A nanobody against a viral PadR-domain transcription regulator

This site on a viral PadR N-terminal domain-containing transcription regulator posed a problem of mixed chemistry. Acidic loops lay alongside helices bearing tyrosines and basic residues, so the binder, a nanobody, had to accommodate both charges while covering aromatic and aliphatic surface. All structures and effects reported here were computed by a prediction model rather than measured.

Target sequence: MRLIPQDWRELSALERDVLVGFAAHDEPTTTYQIYTEVNPEKDPNSVYKPARKLKEKGYLEQVAEGDENYEGDPVQITDKGRDLVKQAVVDPALKVK

Starting nanobody: QVQLQESGGGLVQAGGSLRLSCAASGSISRVLLIGWYRQAPGKEREFVAGIHRDGNTNYADSVKGRFTISRDNDTVYLQMNSLKPEDTAVYYCAALRPSRDDPFDPINYWGQGTQVTVSS

This is the structural model for those sequences.
């Protein structure tokens, strides 16, 4: 039987969706891009707050800072965040990574 | 700083149409999204529609197919067709601007709001 990590259980539903969203990207992307994929029919800020909480917990990080980035600075899932998703999510496609 | 000025609100009969305008000015080069929110009396403010700097658009389910957001230079429009009494609200233009130092805490700017009233 596979244990669901305590850290996963402590995430809100939207935090889990946002983290999985970032885990699906092989390259850094923006919080706005994740918004369009995860929760596009809601307030865009509804994804920024969960994303900030995930960053505070060490699951997301800023990758670069630049004025030419129209969609905001790039963000990526950390090794800690990716490991949590792999431990918690049963999707074989996500586990291959 | 970003300044937003709404116009185009008013009273309209159900089934009618109205077009809202939002003129954006100031330091708008890094504004990622300009959008519309609405708040009816006794309800929470809700997202209506947004247009990204690259032209992508998003709509709340409740307005999809009836409302169209568009942009001409620094002015964003919300064309509202087939209006219903439940569309009655104060409509706010808002701009989402990424922070240079924190991609997780964007700066938001708000207009003063324009009243839309849809009568039966």
């Amino acid at each position: 039987m596979r244990l669901i990590p305590q850290d996963w259980r402590e995430l809100s539903a939207l935090e889990r969706d946002v983290l999985v969203g970032f885990a699906a990207h092989d390259e850094p992307t923006t919080t706005y891009q994740i918004y369009t994929e995860v929760n596009p029919e809601k307030d865009p800020n509804s994804v920024y707050k969960p994303a900030r909480k995930l960053k505070e917990k060490g699951y997301l990080e800023q990758v670069a800072e630049g004025d030419e980035n129209y969609e905001g600075d790039p963000v990526q899932i950390t090794d800690k965040g990716r490991d949590l998703v792999k431990q918690a999510v049963v999707d074989p496609a996500l586990k291959v990574k | 700083q970003v300044q937003l000025q709404e116009s185009g609100g008013g009273l309209v009969q159900a089934g009618g149409s109205l077009r809202l305008s939002c003129a954006a000015s100031g330091s708008i080069s890094r504004v990622l999204l300009i959008g519309w929110y609405r708040q009816a009396p006794g309800k929470e403010r809700e997202f209506v529609a947004g247009i990204h700097r690259d032209g992508n658009t998003n709509y709340a389910d409740s307005v999809k197919g009836r409302f169209t957001i568009s942009r001409d230079n620094d002015t964003v429009y919300l064309q509202m067709n087939s209006l219903k009494p439940e569309d009655t609200a104060v409509y706010y233009c808002a701009a989402l601007r990424p922070s240079r130092d924190d991609p997780f805490d964007p700066i938001n700017y708000w207009g003063q709001g324009t009243q839309v009233t849809v009568s039966s």

Numbering is sequential along each chain and follows no antibody scheme. Each variant was built on and compared with the template, the best design up to that point. Changes always refer to the binder.

1. D105Y replaced a CDR3 aspartate that formed a salt bridge with target R52. With it in place, the binder was predicted to bind worse, and the template was kept. The tyrosine lay against R52 and hydrogen-bonded to it and to target E56, but a bulky neutral ring was probably a poor substitute for a compact polar group.

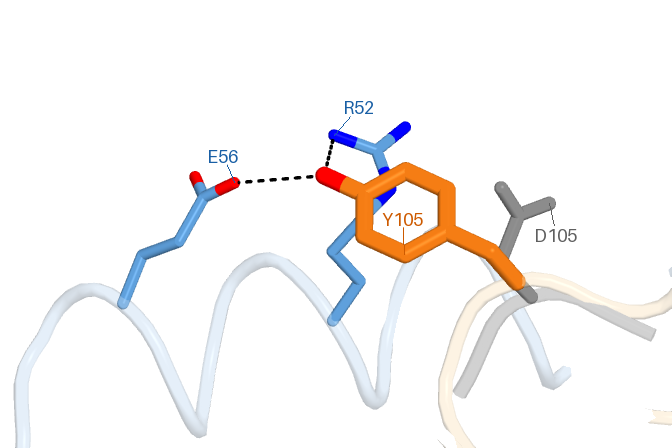
D105Y beside target R52 and E56, with the old side chain gray, the new one orange and target residues blue. Dashes in these pictures mark polar contacts in a single prediction; the text goes by what most predictions agree on, which may be fewer bonds.

2. I34M altered a CDR1 residue with no steady target contact. Compared with the template, the variant showed a loss of predicted affinity and was dropped. Methionine made no steady contact either, but binder R30 and R100 lost their bonds to target D67, and binder P103 its backbone hydrogen bond to target T31. The effect was presumably indirect.

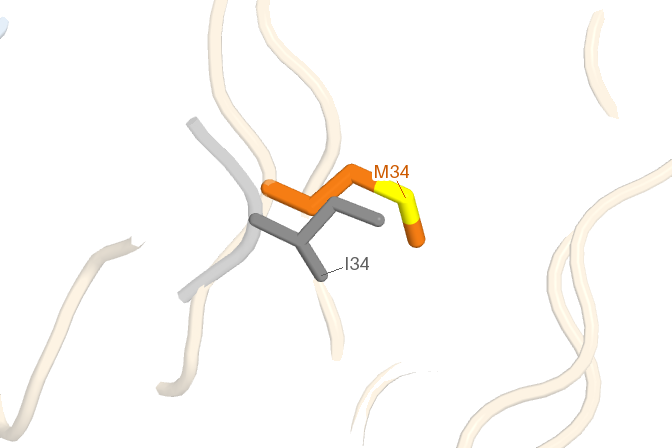
I34M, with no target residue close enough to be drawn.

3. R30G removed a CDR1 arginine that hydrogen-bonded to the backbone of target D67. The computed verdict was neutral, and the template stayed. Glycine had no steady partner, and binder L32 and R100 lost contact with target E71 and D67, respectively. These loop contacts apparently contributed little.

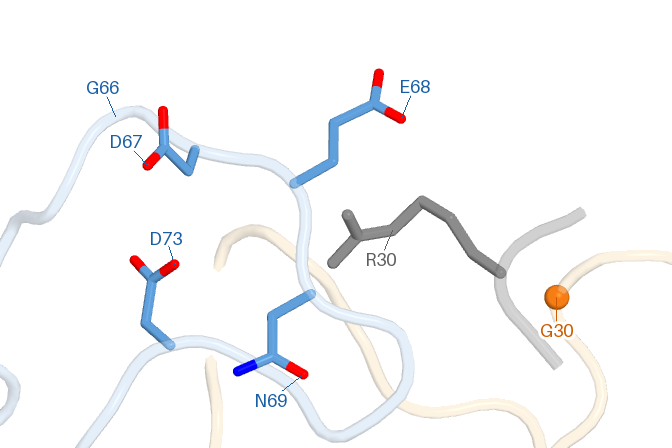
R30G near target G66, D67, E68, N69 and D73.

4. L96K changed a CDR3 leucine that grazed target N45 and Y48. The variant showed reduced predicted binding and was discarded. The model could not place it reliably, so its contacts were unknown. A charged amine may have been costly to bury there.

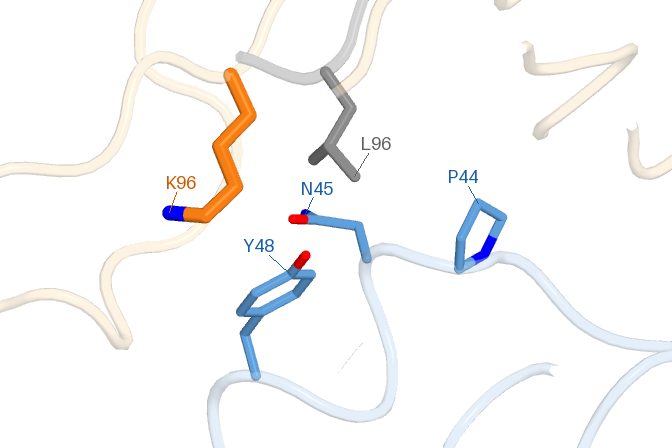
L96K near target P44, N45 and Y48.

5. D101Y/D105N replaced two CDR3 aspartates, the first brushing target Q62 and the second salt-bridged to target R52. With both in place, the binder was expected to bind about the same, so neither was kept. Y101 formed a backbone hydrogen bond with target D73, while N105 rested against R52 and hydrogen-bonded to it. Binder H52 gained a hydrogen bond to target Y32, and binder R30 lost its bond to target D67. A neutral amide may have sufficed at 105, although Y101 could have masked a cost.

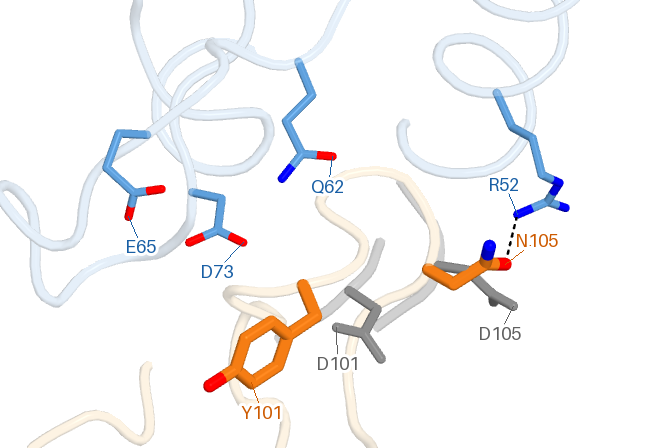
D101Y/D105N with target R52, Q62, E65 and D73.

6. Y59S shortened a CDR2 residue in marginal contact with target E41. Relative to the template, the variant gained predicted affinity and became the new template. Serine had the same faint contact, so the contacts did not explain the gain.

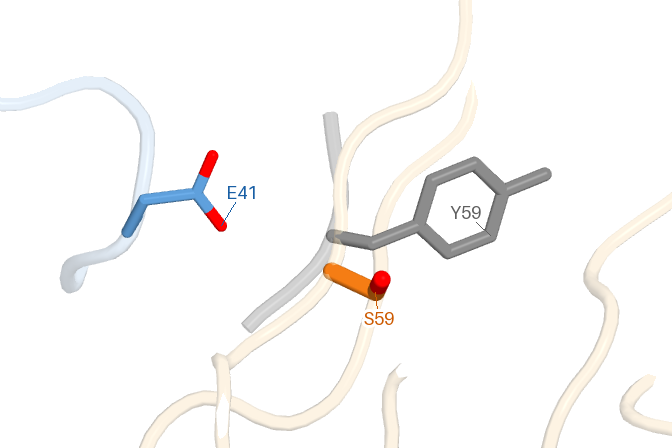
Y59S beside target E41.

7. R30S replaced the CDR1 arginine, which now lay against target Y70 as well as bonding to the target D67 backbone. The modelled result was neutral, and the change was not adopted. Serine only skimmed Y70, again suggesting that the arginine was dispensable.

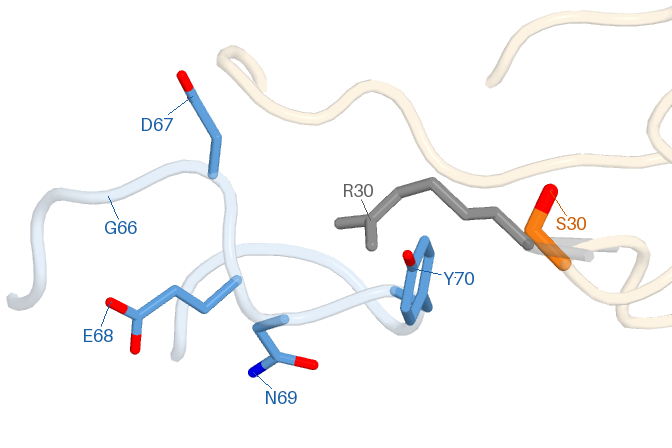
R30S near target G66, D67, E68, N69 and Y70.

8. D105G removed the CDR3 aspartate, which in this template made only light contact with target Y48 and R52. The variant showed greatly reduced predicted binding and was rejected. Glycine kept those light contacts and binder L96 settled against Y48, but binder R30 and R53 lost their contacts with target D67 and Y70. Glycine may have loosened CDR3, which would make this position matter for loop shape.

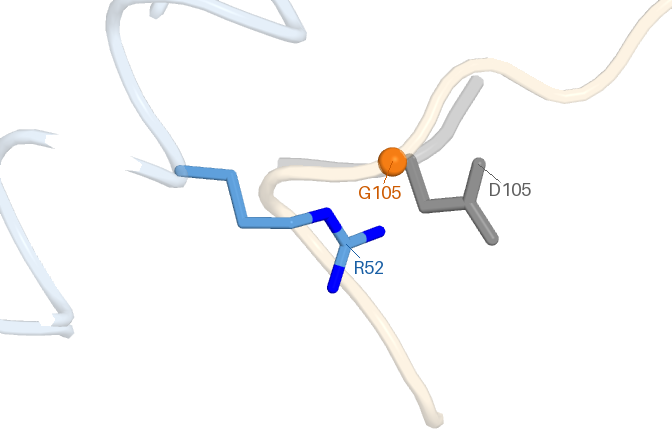
D105G beside target R52.

9. R53Y exchanged a CDR2 arginine that rested on target Y70. The resulting binder was predicted to bind about equally well, and the template stood. Tyrosine touched target Y32, Y70 and E71 and hydrogen-bonded to E71, while binder framework residue F47 lost contact with target P44. The gains and loss may have cancelled.

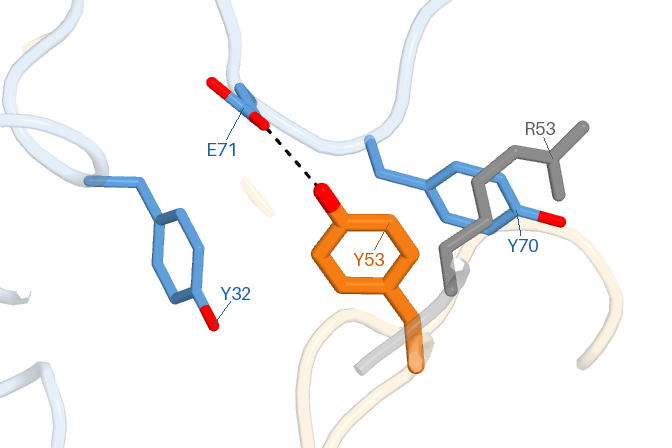
R53Y among target Y32, Y70 and E71.

10. L96G/P98R changed two CDR3 residues: the leucine lightly touched target Y32, P44, N45 and Y48, and the proline lay against target E71. Against the template, the pair brought a large loss of predicted affinity and was dropped. No dependable binding geometry emerged. Losing both a hydrophobic side chain and a rigid proline may have disordered the loop, but their shares could not be separated.

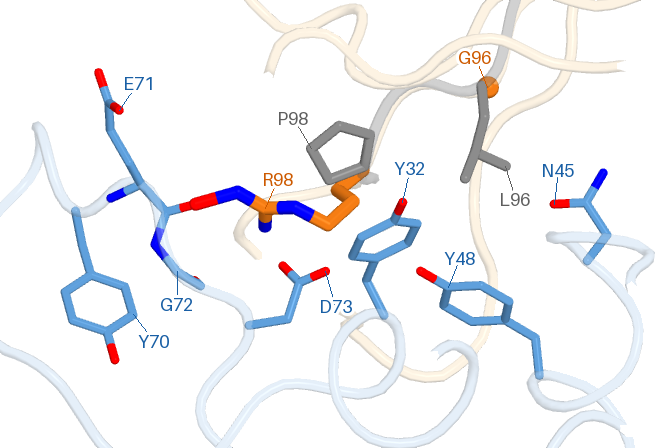
L96G/P98R with target Y32, N45, Y48, Y70, E71, G72 and D73.

11. S99N/R100H replaced a CDR3 serine without steady contacts and the adjacent arginine, which was salt-bridged to target D67. The computed verdict was a gain, and both changes entered the template. N99 had no steady partner, and H100 only brushed target N69, G72 and D73. Binder R30 lost its bond to D67, but binder H52 and L96 gained contact with target Y35 and P44, respectively. Closer seating against the helices may have helped, though neither change could be credited alone.

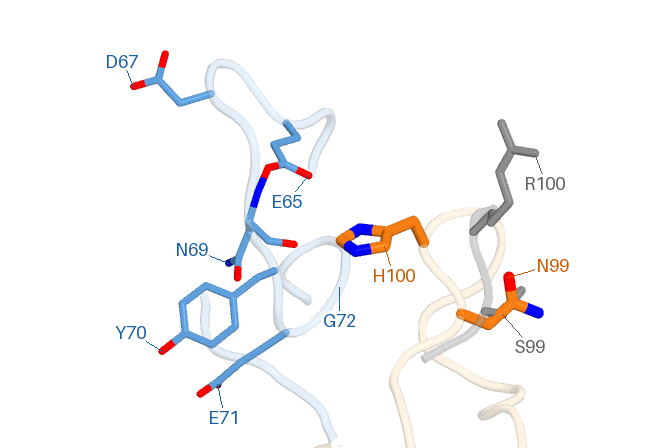
S99N/R100H with target E65, D67, N69, Y70, E71 and G72.

12. H52F replaced a CDR2 histidine that lay against target Y32 and Y35 and hydrogen-bonded to Y32. The variant showed weaker predicted binding and was not kept. Phenylalanine touched both tyrosines and reached target P44, but its ring could not make the hydrogen bond, which probably mattered more than the added packing.

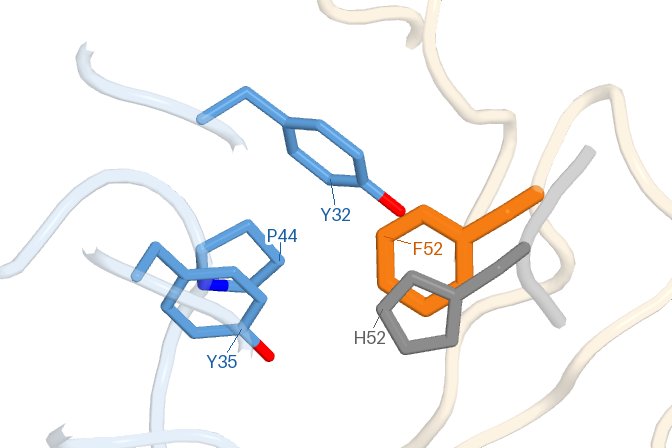
H52F among target Y32, Y35 and P44.

13. L33F enlarged a CDR1 residue that sat against target P44. With this change, the binder was expected to bind better, and it became the template. Phenylalanine kept the same partner, while binder Y37 lost a hydrogen bond to target N45 and binder F47 lost contact with P44. Aromatic faces stack well on proline rings, so a better fit was a plausible reason.

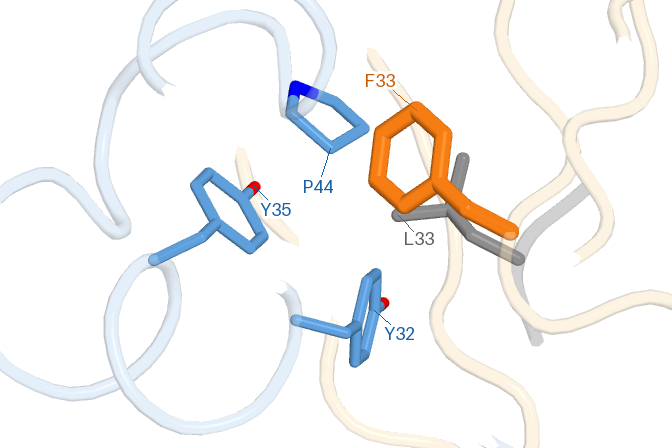
L33F with target Y32, Y35 and P44.

14. D101Y, now alone, replaced the CDR3 aspartate that grazed target Q62. Predicted affinity was essentially unchanged from the template, which was retained. Tyrosine also just grazed Q62, suggesting a peripheral position with little preference for charge or size.

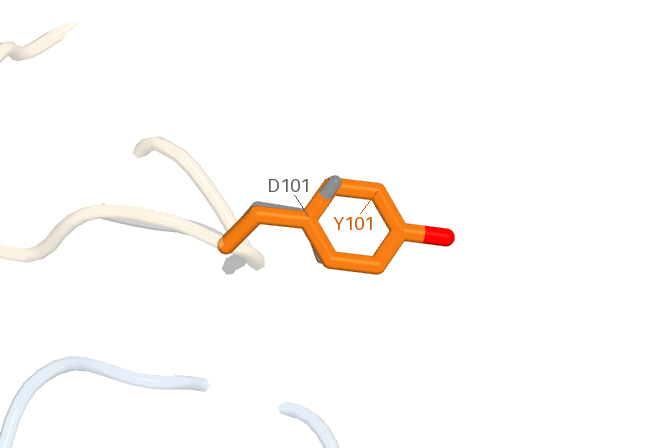
D101Y, with no target residue near enough to be drawn.

15. I34M/P106R combined a change at the CDR1 isoleucine, still without steady contacts, with replacement of a CDR3 proline resting on target Y48. The modelled verdict was neutral, and neither was carried forward. M34 stayed off the target, while R106 lay against target N45 and Y48 and hydrogen-bonded to N45. Binder Y37 regained its bond to N45, and binder F104 reached target Q62. These contacts may have offset a cost of M34, or that cost may have vanished in this template.

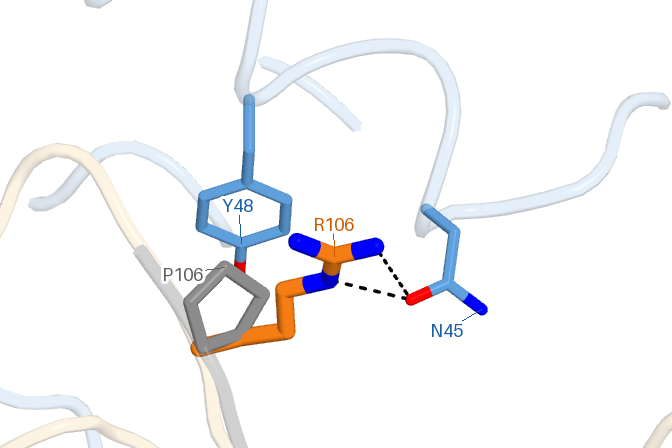
P106R beside target N45 and Y48.

16. D105E lengthened the CDR3 aspartate, which lightly touched target Y48 and R52. The variant showed about the same predicted binding, so the template stayed. Glutamate formed a salt bridge with R52. Together with the asparagine variant, this suggested that a modest polar side chain mattered more here than the ion pair itself.

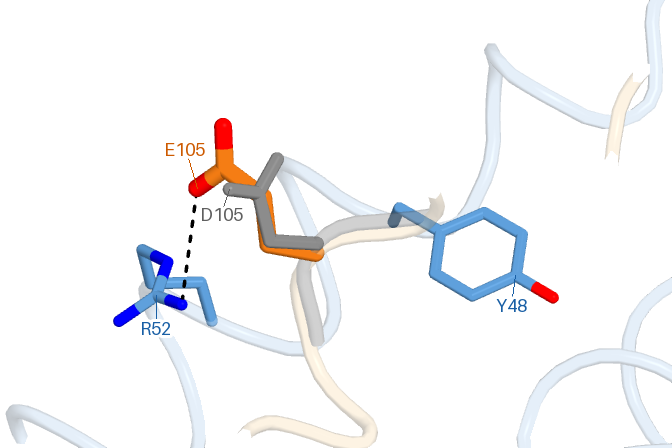
D105E beside target Y48 and R52.

17. R30G/P106R removed the CDR1 arginine, now lying against and salt-bridged to target E68, and the CDR3 proline on target Y48. With both changes, the binder was predicted to bind much as before, and they were not adopted. G30 skimmed target Y70, R106 again contacted target N45 and Y48 with a hydrogen bond to N45, and binder Y37 also bonded to N45. Since R30G alone had been neutral earlier, R106 probably added little.

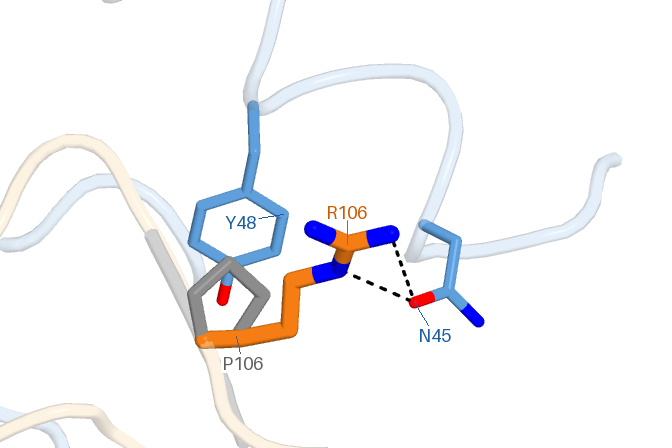
P106R with target N45 and Y48.

The best design overall was variant 13, which carried L33F/Y59S/S99N/R100H. It was predicted to bind far better than the starting nanobody, and its interface was modelled with confidence.

Final nanobody: QVQLQESGGGLVQAGGSLRLSCAASGSISRVLFIGWYRQAPGKEREFVAGIHRDGNTNSADSVKGRFTISRDNDTVYLQMNSLKPEDTAVYYCAALRPNHDDPFDPINYWGQGTQVTVSS

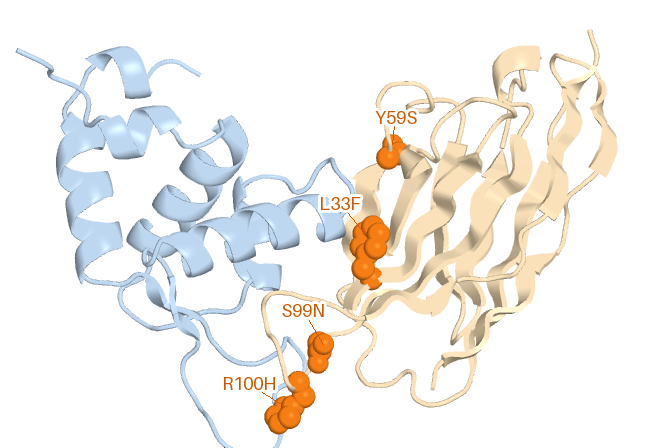
The final complex, with the target pale blue, the binder pale orange and side chains that differ from the start as orange spheres.

The predictions favored a binder seated closely on the target's helices. In CDR3, F104 lay among target A51, R52, K55, L60 and V75, and P103 against target Q62, D73 and V75, with a backbone hydrogen bond to target T31. Binder D102 paired with target R52, and binder Y37, N58 and N108 hydrogen-bonded to target D43, Y35 and N45, respectively. None of these binder positions was varied, so their importance was inferred from the structure alone.

Among the tested binder positions, the predictions favored an aromatic ring at 33 against target P44, a hydrogen-bonding ring at 52 beside target Y32 and Y35, and leucine at 96 against Y32 and P44. They also preferred serine to tyrosine at 59, the N99/H100 pair, and a modest polar residue at 105. Positions 30, 53, 101 and 106 appeared tolerant, and salt bridges to the target's acidic D67–E68 loop seemed dispensable. The changes to avoid were glycine or tyrosine at 105, lysine at 96, the L96G/P98R pair, phenylalanine at 52 and, less certainly, methionine at 34.